The chemical problem at this site is to cover exposed aromatic and aliphatic side chains while accommodating the charges and backbone polar groups around them. The target is a MoaD/ThiS family protein from Thermoprotei, possibly a single domain of it, and the binder is a helical miniprotein of 80 residues.

Target: MKVKIRLYALLKDLYGLSEEVLEFNEDRVSVEKILQKISEKNDKIRDFMRSRGESIIILLNGVYAPPDTLVRDGDTLDLLPPASGGS

Starting binder: PDYAKALRIIKEAVERFRELGKTSETAGDIFQLLKAAYNAFRRGRSTVEQLATTVRAIYRAFMDPLLGYYLRLIEEAAAA

A model of the two together, with the target as the first chain:
């Protein structure tokens, strides 16, 4: 399957690209698995995720998606930084 | 469906986000996210509650994430 990711705010700066197409052998992949792959590919994203108490927020085709949501071929994910812990 | 409520949610988000997105590609990014969220609702892919949740997530992502990042950069510079 192929999925387009788009990165926003500081995630765009950390990743160095605003969008990329990721490819997986499976027909369905969870949001959590996609985040794992991104953190394996990019040290700054990995370090950001480890330093935060909250996970990166995913919108699947414009709708908030929890980590166990399954993603299909041709889907678009928008990656947003988590809110600060103060609120 | 709650189209009136959905339109109110989007209208209020646009007004609030104008203050955040005055100065860059940030305005374009926020508009793209809000457009996708509303289109998902209009196409029957989300409920009005999911739209509200999505809009809140967008708002929080642009309101506060830079503070923690900037503090970390300052600390790293001080450590060098």
């Amino acid at each position: 399957m192929k999925v387009k990711i788009r990165l926003y705010a500081l995630l765009k700066d950390l990743y160095g690209l605003s969008e990329e197409v990721l490819e997986f052998n499976e027909d369905r992949v969870s949001v959590e698995k996609i985040l794992q792959k991104i953190s394996e590919k990019n040290d700054k994203i990995r370090d950001f995720m480890r330093s935060r108490g909250e996970s990166i927020i995913i919108l699947l085709n414009g709708v908030y998606a929890p980590p166990d949501t399954l993603v299909r071929d041709g889907d678009t994910l928008d990656l947003l930084p988590p809110a600060s812990g103060g609120s | 469906p709650d189209y009136a409520k959905a339109l109110r949610i989007i209208k209020e988000a646009v007004e609030r986000f104008r203050e955040l997105g005055k100065t860059s590609e940030t305005a374009g990014d926020i508009f793209q996210l809000l457009k996708a969220a509303y289109n998902a609702f209009r196409r029957g892919r989300s409920t009005v509650e999911q739209l509200a949740t999505t809009v809140r997530a967008i708002y929080r992502a642009f309101m506060d994430p830079l503070l923690g990042y900037y503090l970390r950069l300052i600390e790293e510079a001080a450590a060098a």

Every structure and outcome here comes from computation, with nothing measured at the bench. Each candidate is built on the incumbent, the best design so far, and compared with it. Substitutions arrive together, so individual credit is uncertain.

## Candidate 1: L33R, T54Y, D64S

Binder L33 rests against target Y8, D78 and L80. Binder T54 touches target L59 and hydrogen-bonds to the Y64 backbone, while binder D64 hydrogen-bonds to target S84.

These substitutions leave the predicted hold far looser than the starting design's. No reliable binding arrangement emerges. Arginine may bring charge into a largely greasy patch, and tyrosine may crowd the threonine's spot.

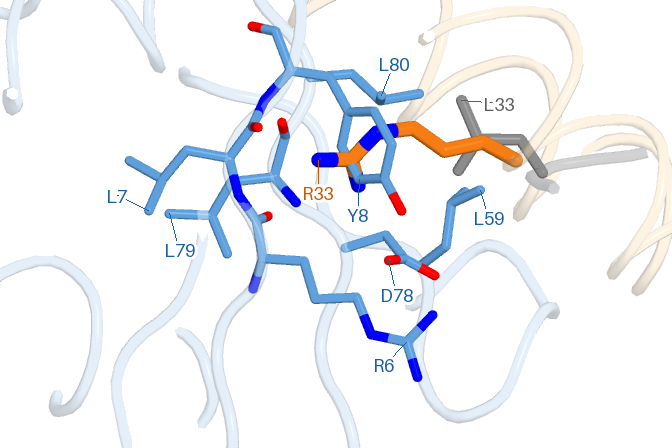
L33R overlaid on the earlier pose near target Y8, D78 and L80, with the old side chain gray, the new one orange and target residues blue. Dashes in these pictures mark polar contacts in a single prediction; the discussion ignores those that don't recur across predictions.

## Candidate 2: D29G, I58R, P65F

Binder D29 touches target Y8 and forms a salt bridge with K12. Binder I58 meets target L59, and binder P65 meets target P81.

The predicted effect is strongly affinity-reducing, and the docking becomes uncertain. Glycine has no side chain to cover the tyrosine, and arginine probably suits the leucine surface poorly.

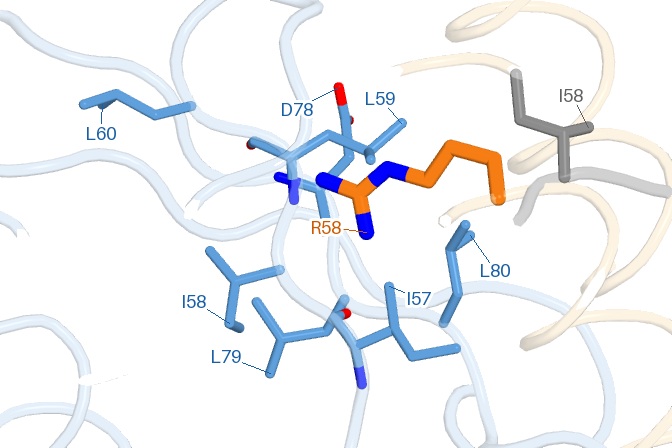
I58R overlaid on the earlier pose near target L59 and L80.

## Candidate 3: D29V, I58V, D64E

Binder D29 pairs with target K12 beside Y8, binder I58 contacts target L59, and binder D64 bonds to target S84.

With these substitutions in place, the binder is predicted to far outperform the incumbent, and all three carry forward. V29 keeps target Y8 but loses the salt bridge, V58 only grazes target L59 and L80, and E64 has no lasting partner. Binder Q32 also loses its hydrogen bond to target Y8. These mostly diminished contacts do not explain the gain.

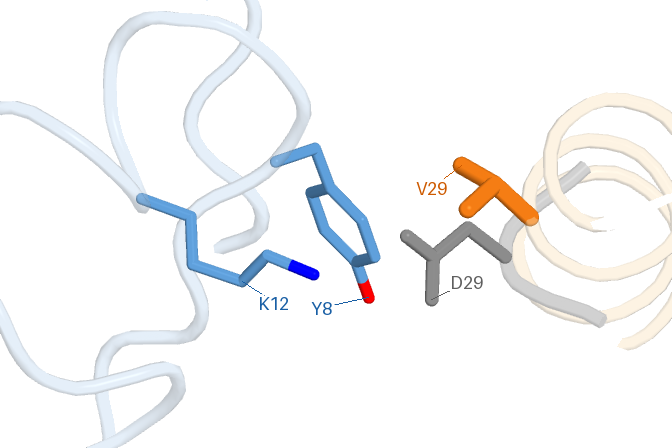
D29V beside target Y8 and K12.

## Candidate 4: V29I, L33V, T54S

Binder V29 touches target Y8, binder L33 spans target Y8, D78 and L80, and binder T54 meets target L59 and the Y64 backbone.

The thing to know is that this set strengthens the modelled interaction, making a new incumbent. I29 extends to target A9. V33 keeps target Y8 and L80 but leaves D78, perhaps sparing that carboxylate a greasy neighbour. S54 retains the backbone hydrogen bond, though not the leucine contact.

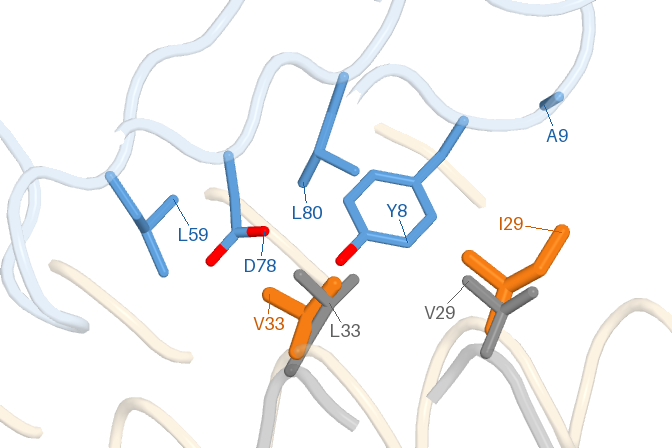
L33V and V29I near target Y8, A9, D78 and L80.

## Candidate 5: A40G, Q50F, A57T

Binder A40, Q50 and A57 lie against target G62, V63 and Y64, respectively.

For predicted binding, the combination is very harmful, leaving no trustworthy pose. Both alanines may matter as compact helix formers, since glycine and threonine each favor a helix less.

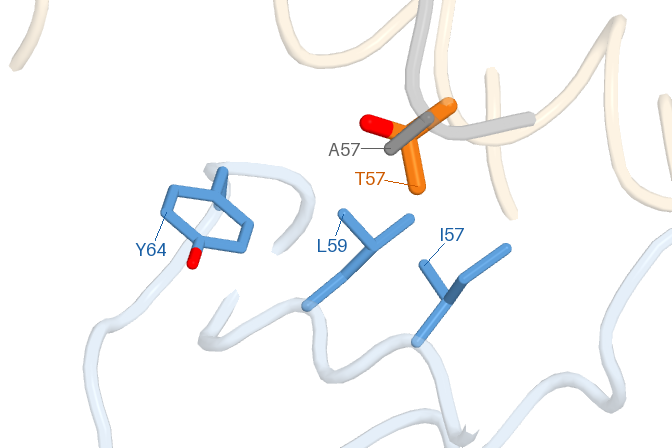
A57T near target I57, L59 and Y64.

## Candidate 6: I29V, Q32S, S46T

Binder I29 covers target Y8 and A9, binder Q32 brushes target Y8, and binder S46 touches target V63.

Edited this way, the binder is expected to bind much less strongly, and its placement is unresolved. Valine has already served at position 29 in an incumbent, so suspicion leans toward the other substitutions.

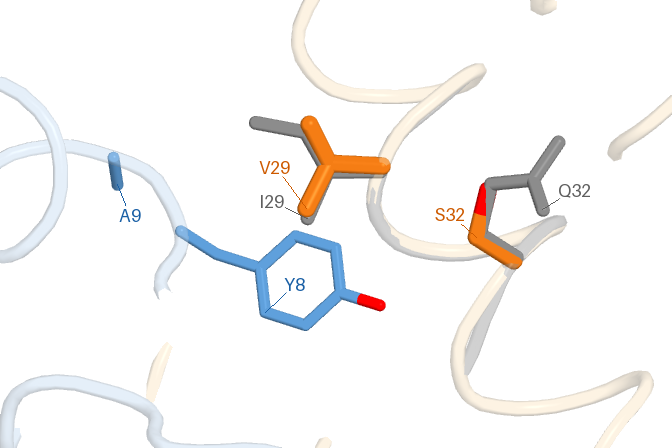
I29V and Q32S overlaid on the earlier pose near target Y8 and A9.

## Candidate 7: Q32L, V33T, S46D

Binder Q32 skims target Y8, binder V33 sits against target Y8 and L80, and binder S46 adjoins target V63.

The modelled grip becomes far looser, with no dependable pose. Threonine resembles valine in shape, but its hydroxyl may be unwelcome among nonpolar groups, as may aspartate's charge beside the target valine.

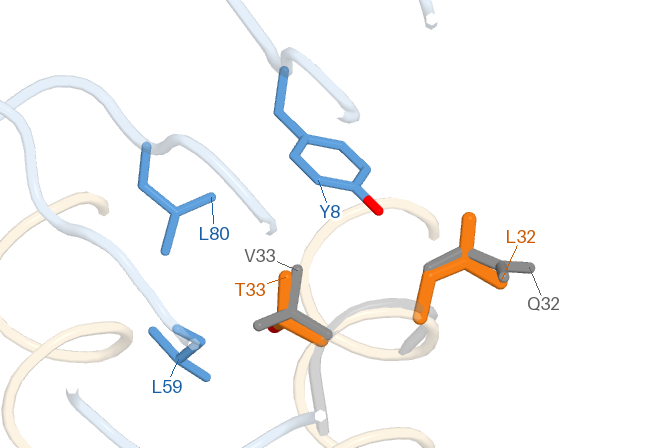
V33T and Q32L overlaid on the earlier pose near target Y8, L59 and L80.

## Candidate 8: A40L, S46H, Q50H

Binder A40 faces target G62, while binder S46 and Q50 both contact target V63.

This set is computed to be sharply affinity-reducing, and no convincing complex forms. Leucine and the histidine rings may be awkward to fit around this target loop.

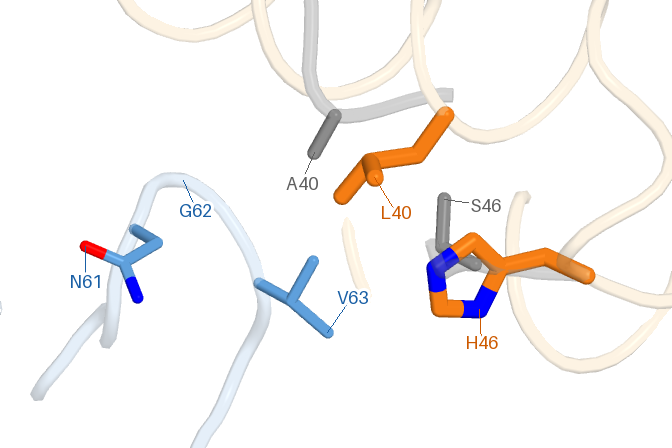
A40L and S46H near target N61, G62 and V63.

## Candidate 9: I29M, Q32T, A36L

Binder I29 contacts target Y8 and A9, and binder Q32 grazes target Y8. Binder A36 lies lightly against target R6, N61, G62 and D78.

So modified, the binder underperforms the incumbent in the prediction. M29 additionally reaches target L80 and P81, T32 meets target Y8, and L36 meets target L59 and D78. However, binder V33 loses target Y8, and binder A61 and F62 lose target L80. The added bulk seems to displace existing packing.

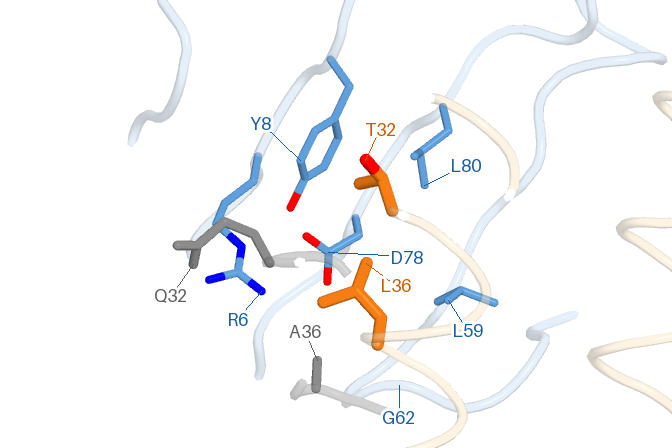
A36L and Q32T near target Y8, L59 and D78.

## Candidate 10: A36S, A37E, S46F

Binder A36 skirts target R6, N61, G62 and D78, binder A37 just reaches target G62, and binder S46 touches target V63.

The upshot is a much weaker predicted interaction, without a settled pose. Glutamate and phenylalanine may demand more room than the target loop leaves.

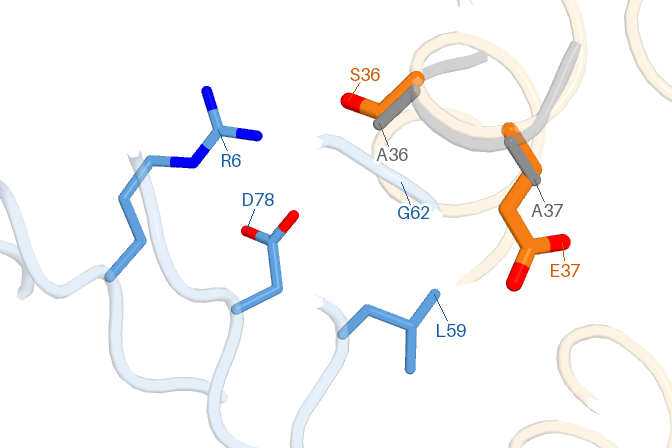
A36S and A37E overlaid on the earlier pose near target R6, G62 and D78.

## Candidate 11: I29E, S46G, S54T

Binder I29 rests on target Y8 and A9, binder S46 on target V63, and binder S54 hydrogen-bonds to the target's Y64 backbone.

For modelled binding, this trio is harmful. E29 keeps target Y8, hydrogen-bonds to the A9 backbone and forms a salt bridge with K12, which binder E25 also engages. But G46 hardly reaches target V63, T54 trades its hydrogen bond for contact with target L59, and binder A57 loses target Y64. Those losses may outweigh the polar gains.

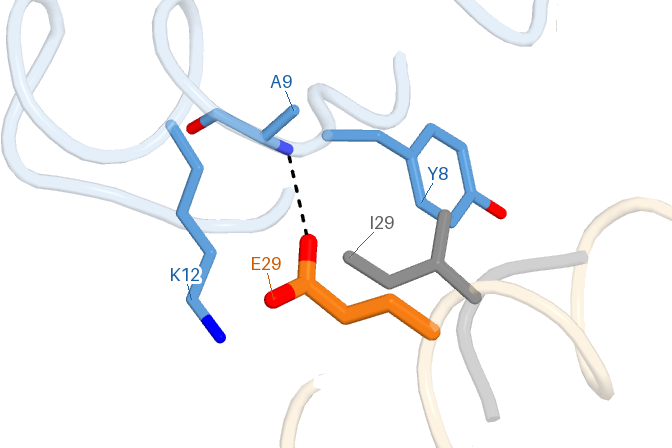
I29E beside target Y8, A9 and K12.

## Candidate 12: A36M, S46Y, S54F

Binder A36 sits lightly by target R6, N61, G62 and D78. Binder S46 touches target V63, and binder S54 bonds to the target's Y64 backbone.

With these changes, the binder should bind far less strongly by prediction, and its docking is unreliable. Every side chain grows, so crowding is plausible, and phenylalanine cannot supply serine's hydrogen bond.

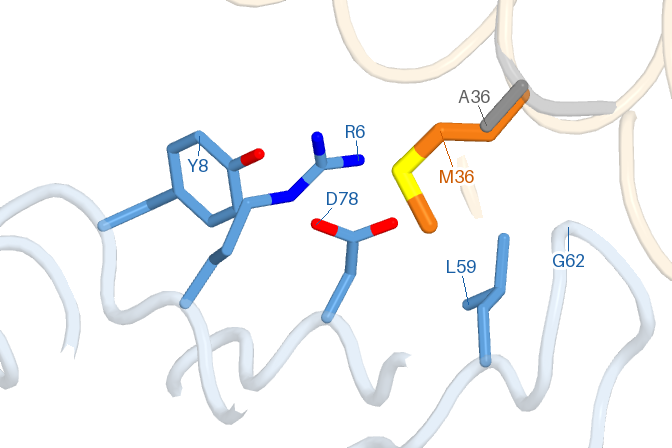
A36M overlaid on the earlier pose near target R6, L59 and D78.

## Candidate 13: A36F, A40T, Q50Y

Binder A36 brushes target R6, N61, G62 and D78, binder A40 meets target G62, and binder Q50 meets target V63.

The computed hold ends up much looser. F36 contacts target N61 and T76, T40 hydrogen-bonds to the target's N61 backbone, and Y50 scarcely touches target V63. The new contacts apparently do not compensate for disturbing the close fit of the alanines.

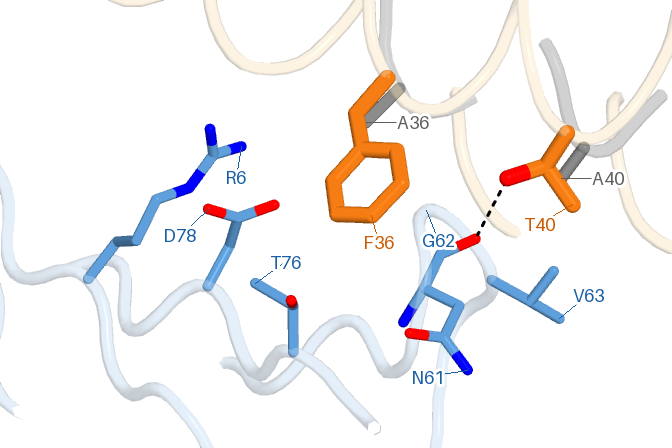
A36F and A40T near target N61, G62 and T76.

## Candidate 14: I29E, S54T, A61S

Binder I29 touches target Y8 and A9, binder S54 bonds to the target's Y64 backbone, and binder A61 lies against target L80.

The prediction is affinity-enhancing, and this becomes the incumbent. E29 engages target Y8, the A9 backbone and K12, with binder E25 joining it at the lysine. T54 has both target L59 and the backbone bond. S61 keeps target L80 and hydrogen-bonds to the P81 backbone, while binder V58 settles against target L80.

Candidate 11 shares I29E and S54T, so the difference lies in adding A61S, keeping binder S46, or both.

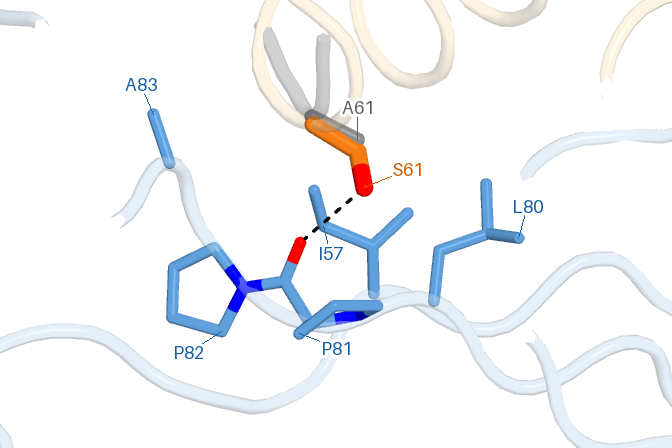
A61S near target L80, P81 and P82.

## Candidate 15: T53Y, T54H, R60W

Binder T53 touches target Y64, and binder T54 holds target L59 and the Y64 backbone. Binder R60 shares a backbone-to-backbone hydrogen bond with target A83.

Carrying these rings, the binder is predicted to fall short of the incumbent. Y53 adds target I57, H54 adds target V63 and a bond to the G62 backbone, and W60 adds target P82. Meanwhile, binder S46, A57 and V58 lose target V63, Y64 and L80, respectively, suggesting that the rings shift the binder's seating.

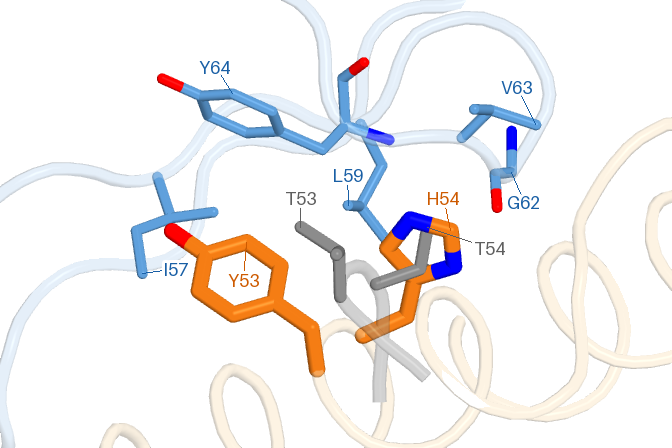
T54H and T53Y near target I57, L59, G62, V63 and Y64.

## Candidate 16: T53V, T54D, R60Q

Binder T53 contacts target Y64, binder T54 contacts target L59 and the Y64 backbone, and binder R60 bonds through its backbone to target A83.

The main point is that the modelled interaction weakens greatly, with no credible pose. Aspartate is a plausible cause, since it puts charge beside the leucine and removes a hydroxyl donor.

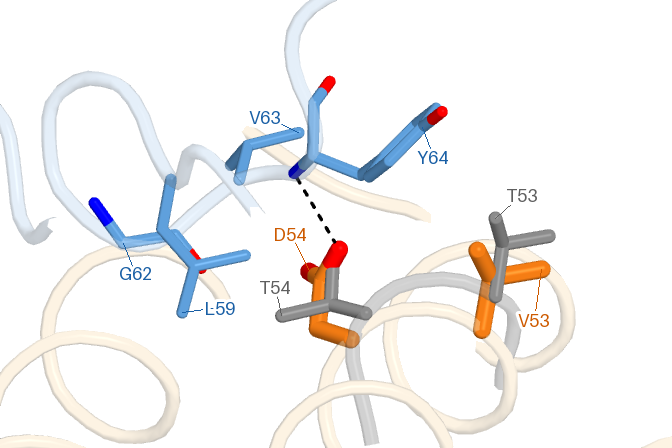
T54D and T53V near target L59, V63 and Y64.

## Candidate 17: A37G, A57F, M63L

Binder A37 grazes target G62, binder A57 rests against target Y64, and binder M63 grazes target A83.

For computed binding, these substitutions are severely detrimental. G37 still skims target G62, L63 has no persistent contact, and F57 reaches target I57 and Y64. Binder A40, S46 and T53 lose their partners along target G62 to Y64, so the phenyl ring may be wedging that edge open.

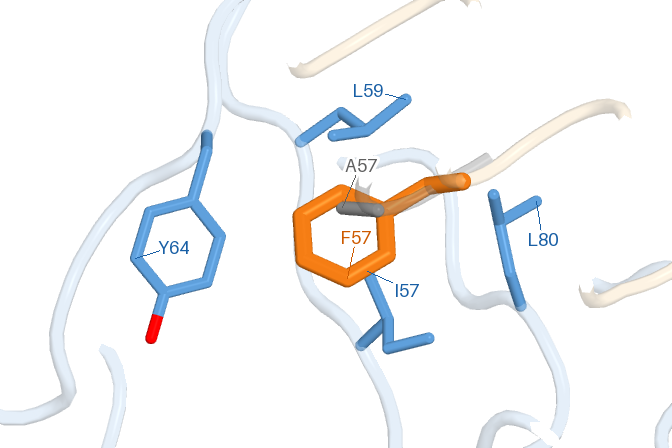
A57F near target I57, L59, Y64 and L80.

## Candidate 18: E29R, A36E, T53I

Binder E29 engages target Y8, the A9 backbone and K12. Binder A36 sits near target G62 and D78, and binder T53 touches target Y64.

This version is predicted to bind far less strongly, and no firm pose appears. Like charges may be responsible, with arginine facing target K12 and glutamate approaching target D78.

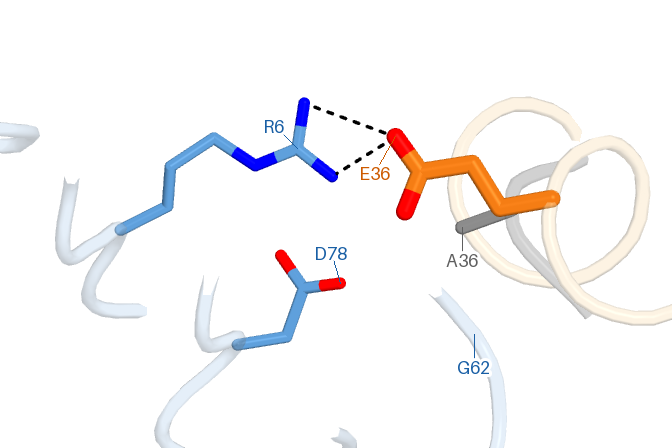
A36E near target R6, G62 and D78.

## What this target wants

The best design is candidate 14. It differs from the start by D29E, L33V, I58V, A61S and D64E, and is predicted to bind far better, with a confidently modelled interface.

Final binder: PDYAKALRIIKEAVERFRELGKTSETAGEIFQVLKAAYNAFRRGRSTVEQLATTVRAVYRSFMEPLLGYYLRLIEEAAAA

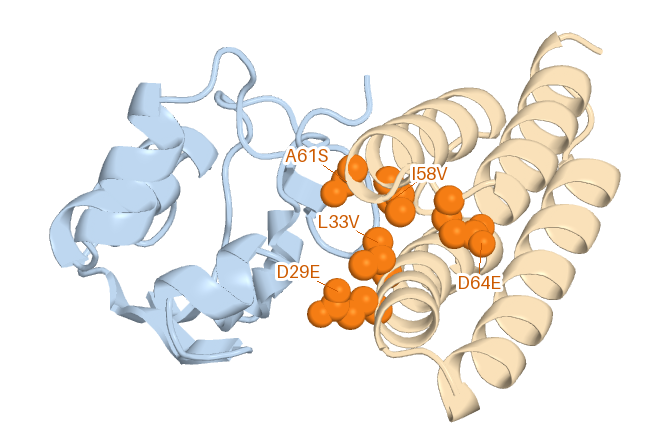
The final complex, with the target pale blue, the binder pale orange and side chains that differ from the start as orange spheres.

The predictions favor compact nonpolar side chains over the target's hydrophobic surface: binder V33 against target Y8 and L80, V58 against L80, and A57 beside T53 against Y64. Small hydroxyl residues suit places where backbone is within reach, with binder T54 bonding to target Y64 and binder S61 to target P81. Binder R60 adds a main-chain bond to target A83.

Near target K12, the favored design uses glutamates at binder positions 25 and 29, although valine and isoleucine at 29 also appear in improved candidates. Along the target loop around G62 and V63, the predictions favor keeping binder A36, A40 and S46, since every candidate replacing one of them fares worse.

They disfavor charge against the hydrophobic patch, positive charge facing target K12, and bulky side chains at binder positions 36, 40, 54 and 57. These lessons come from grouped substitutions, but the pattern recurs: extra contacts from a large side chain tend to come at the expense of the fit nearby.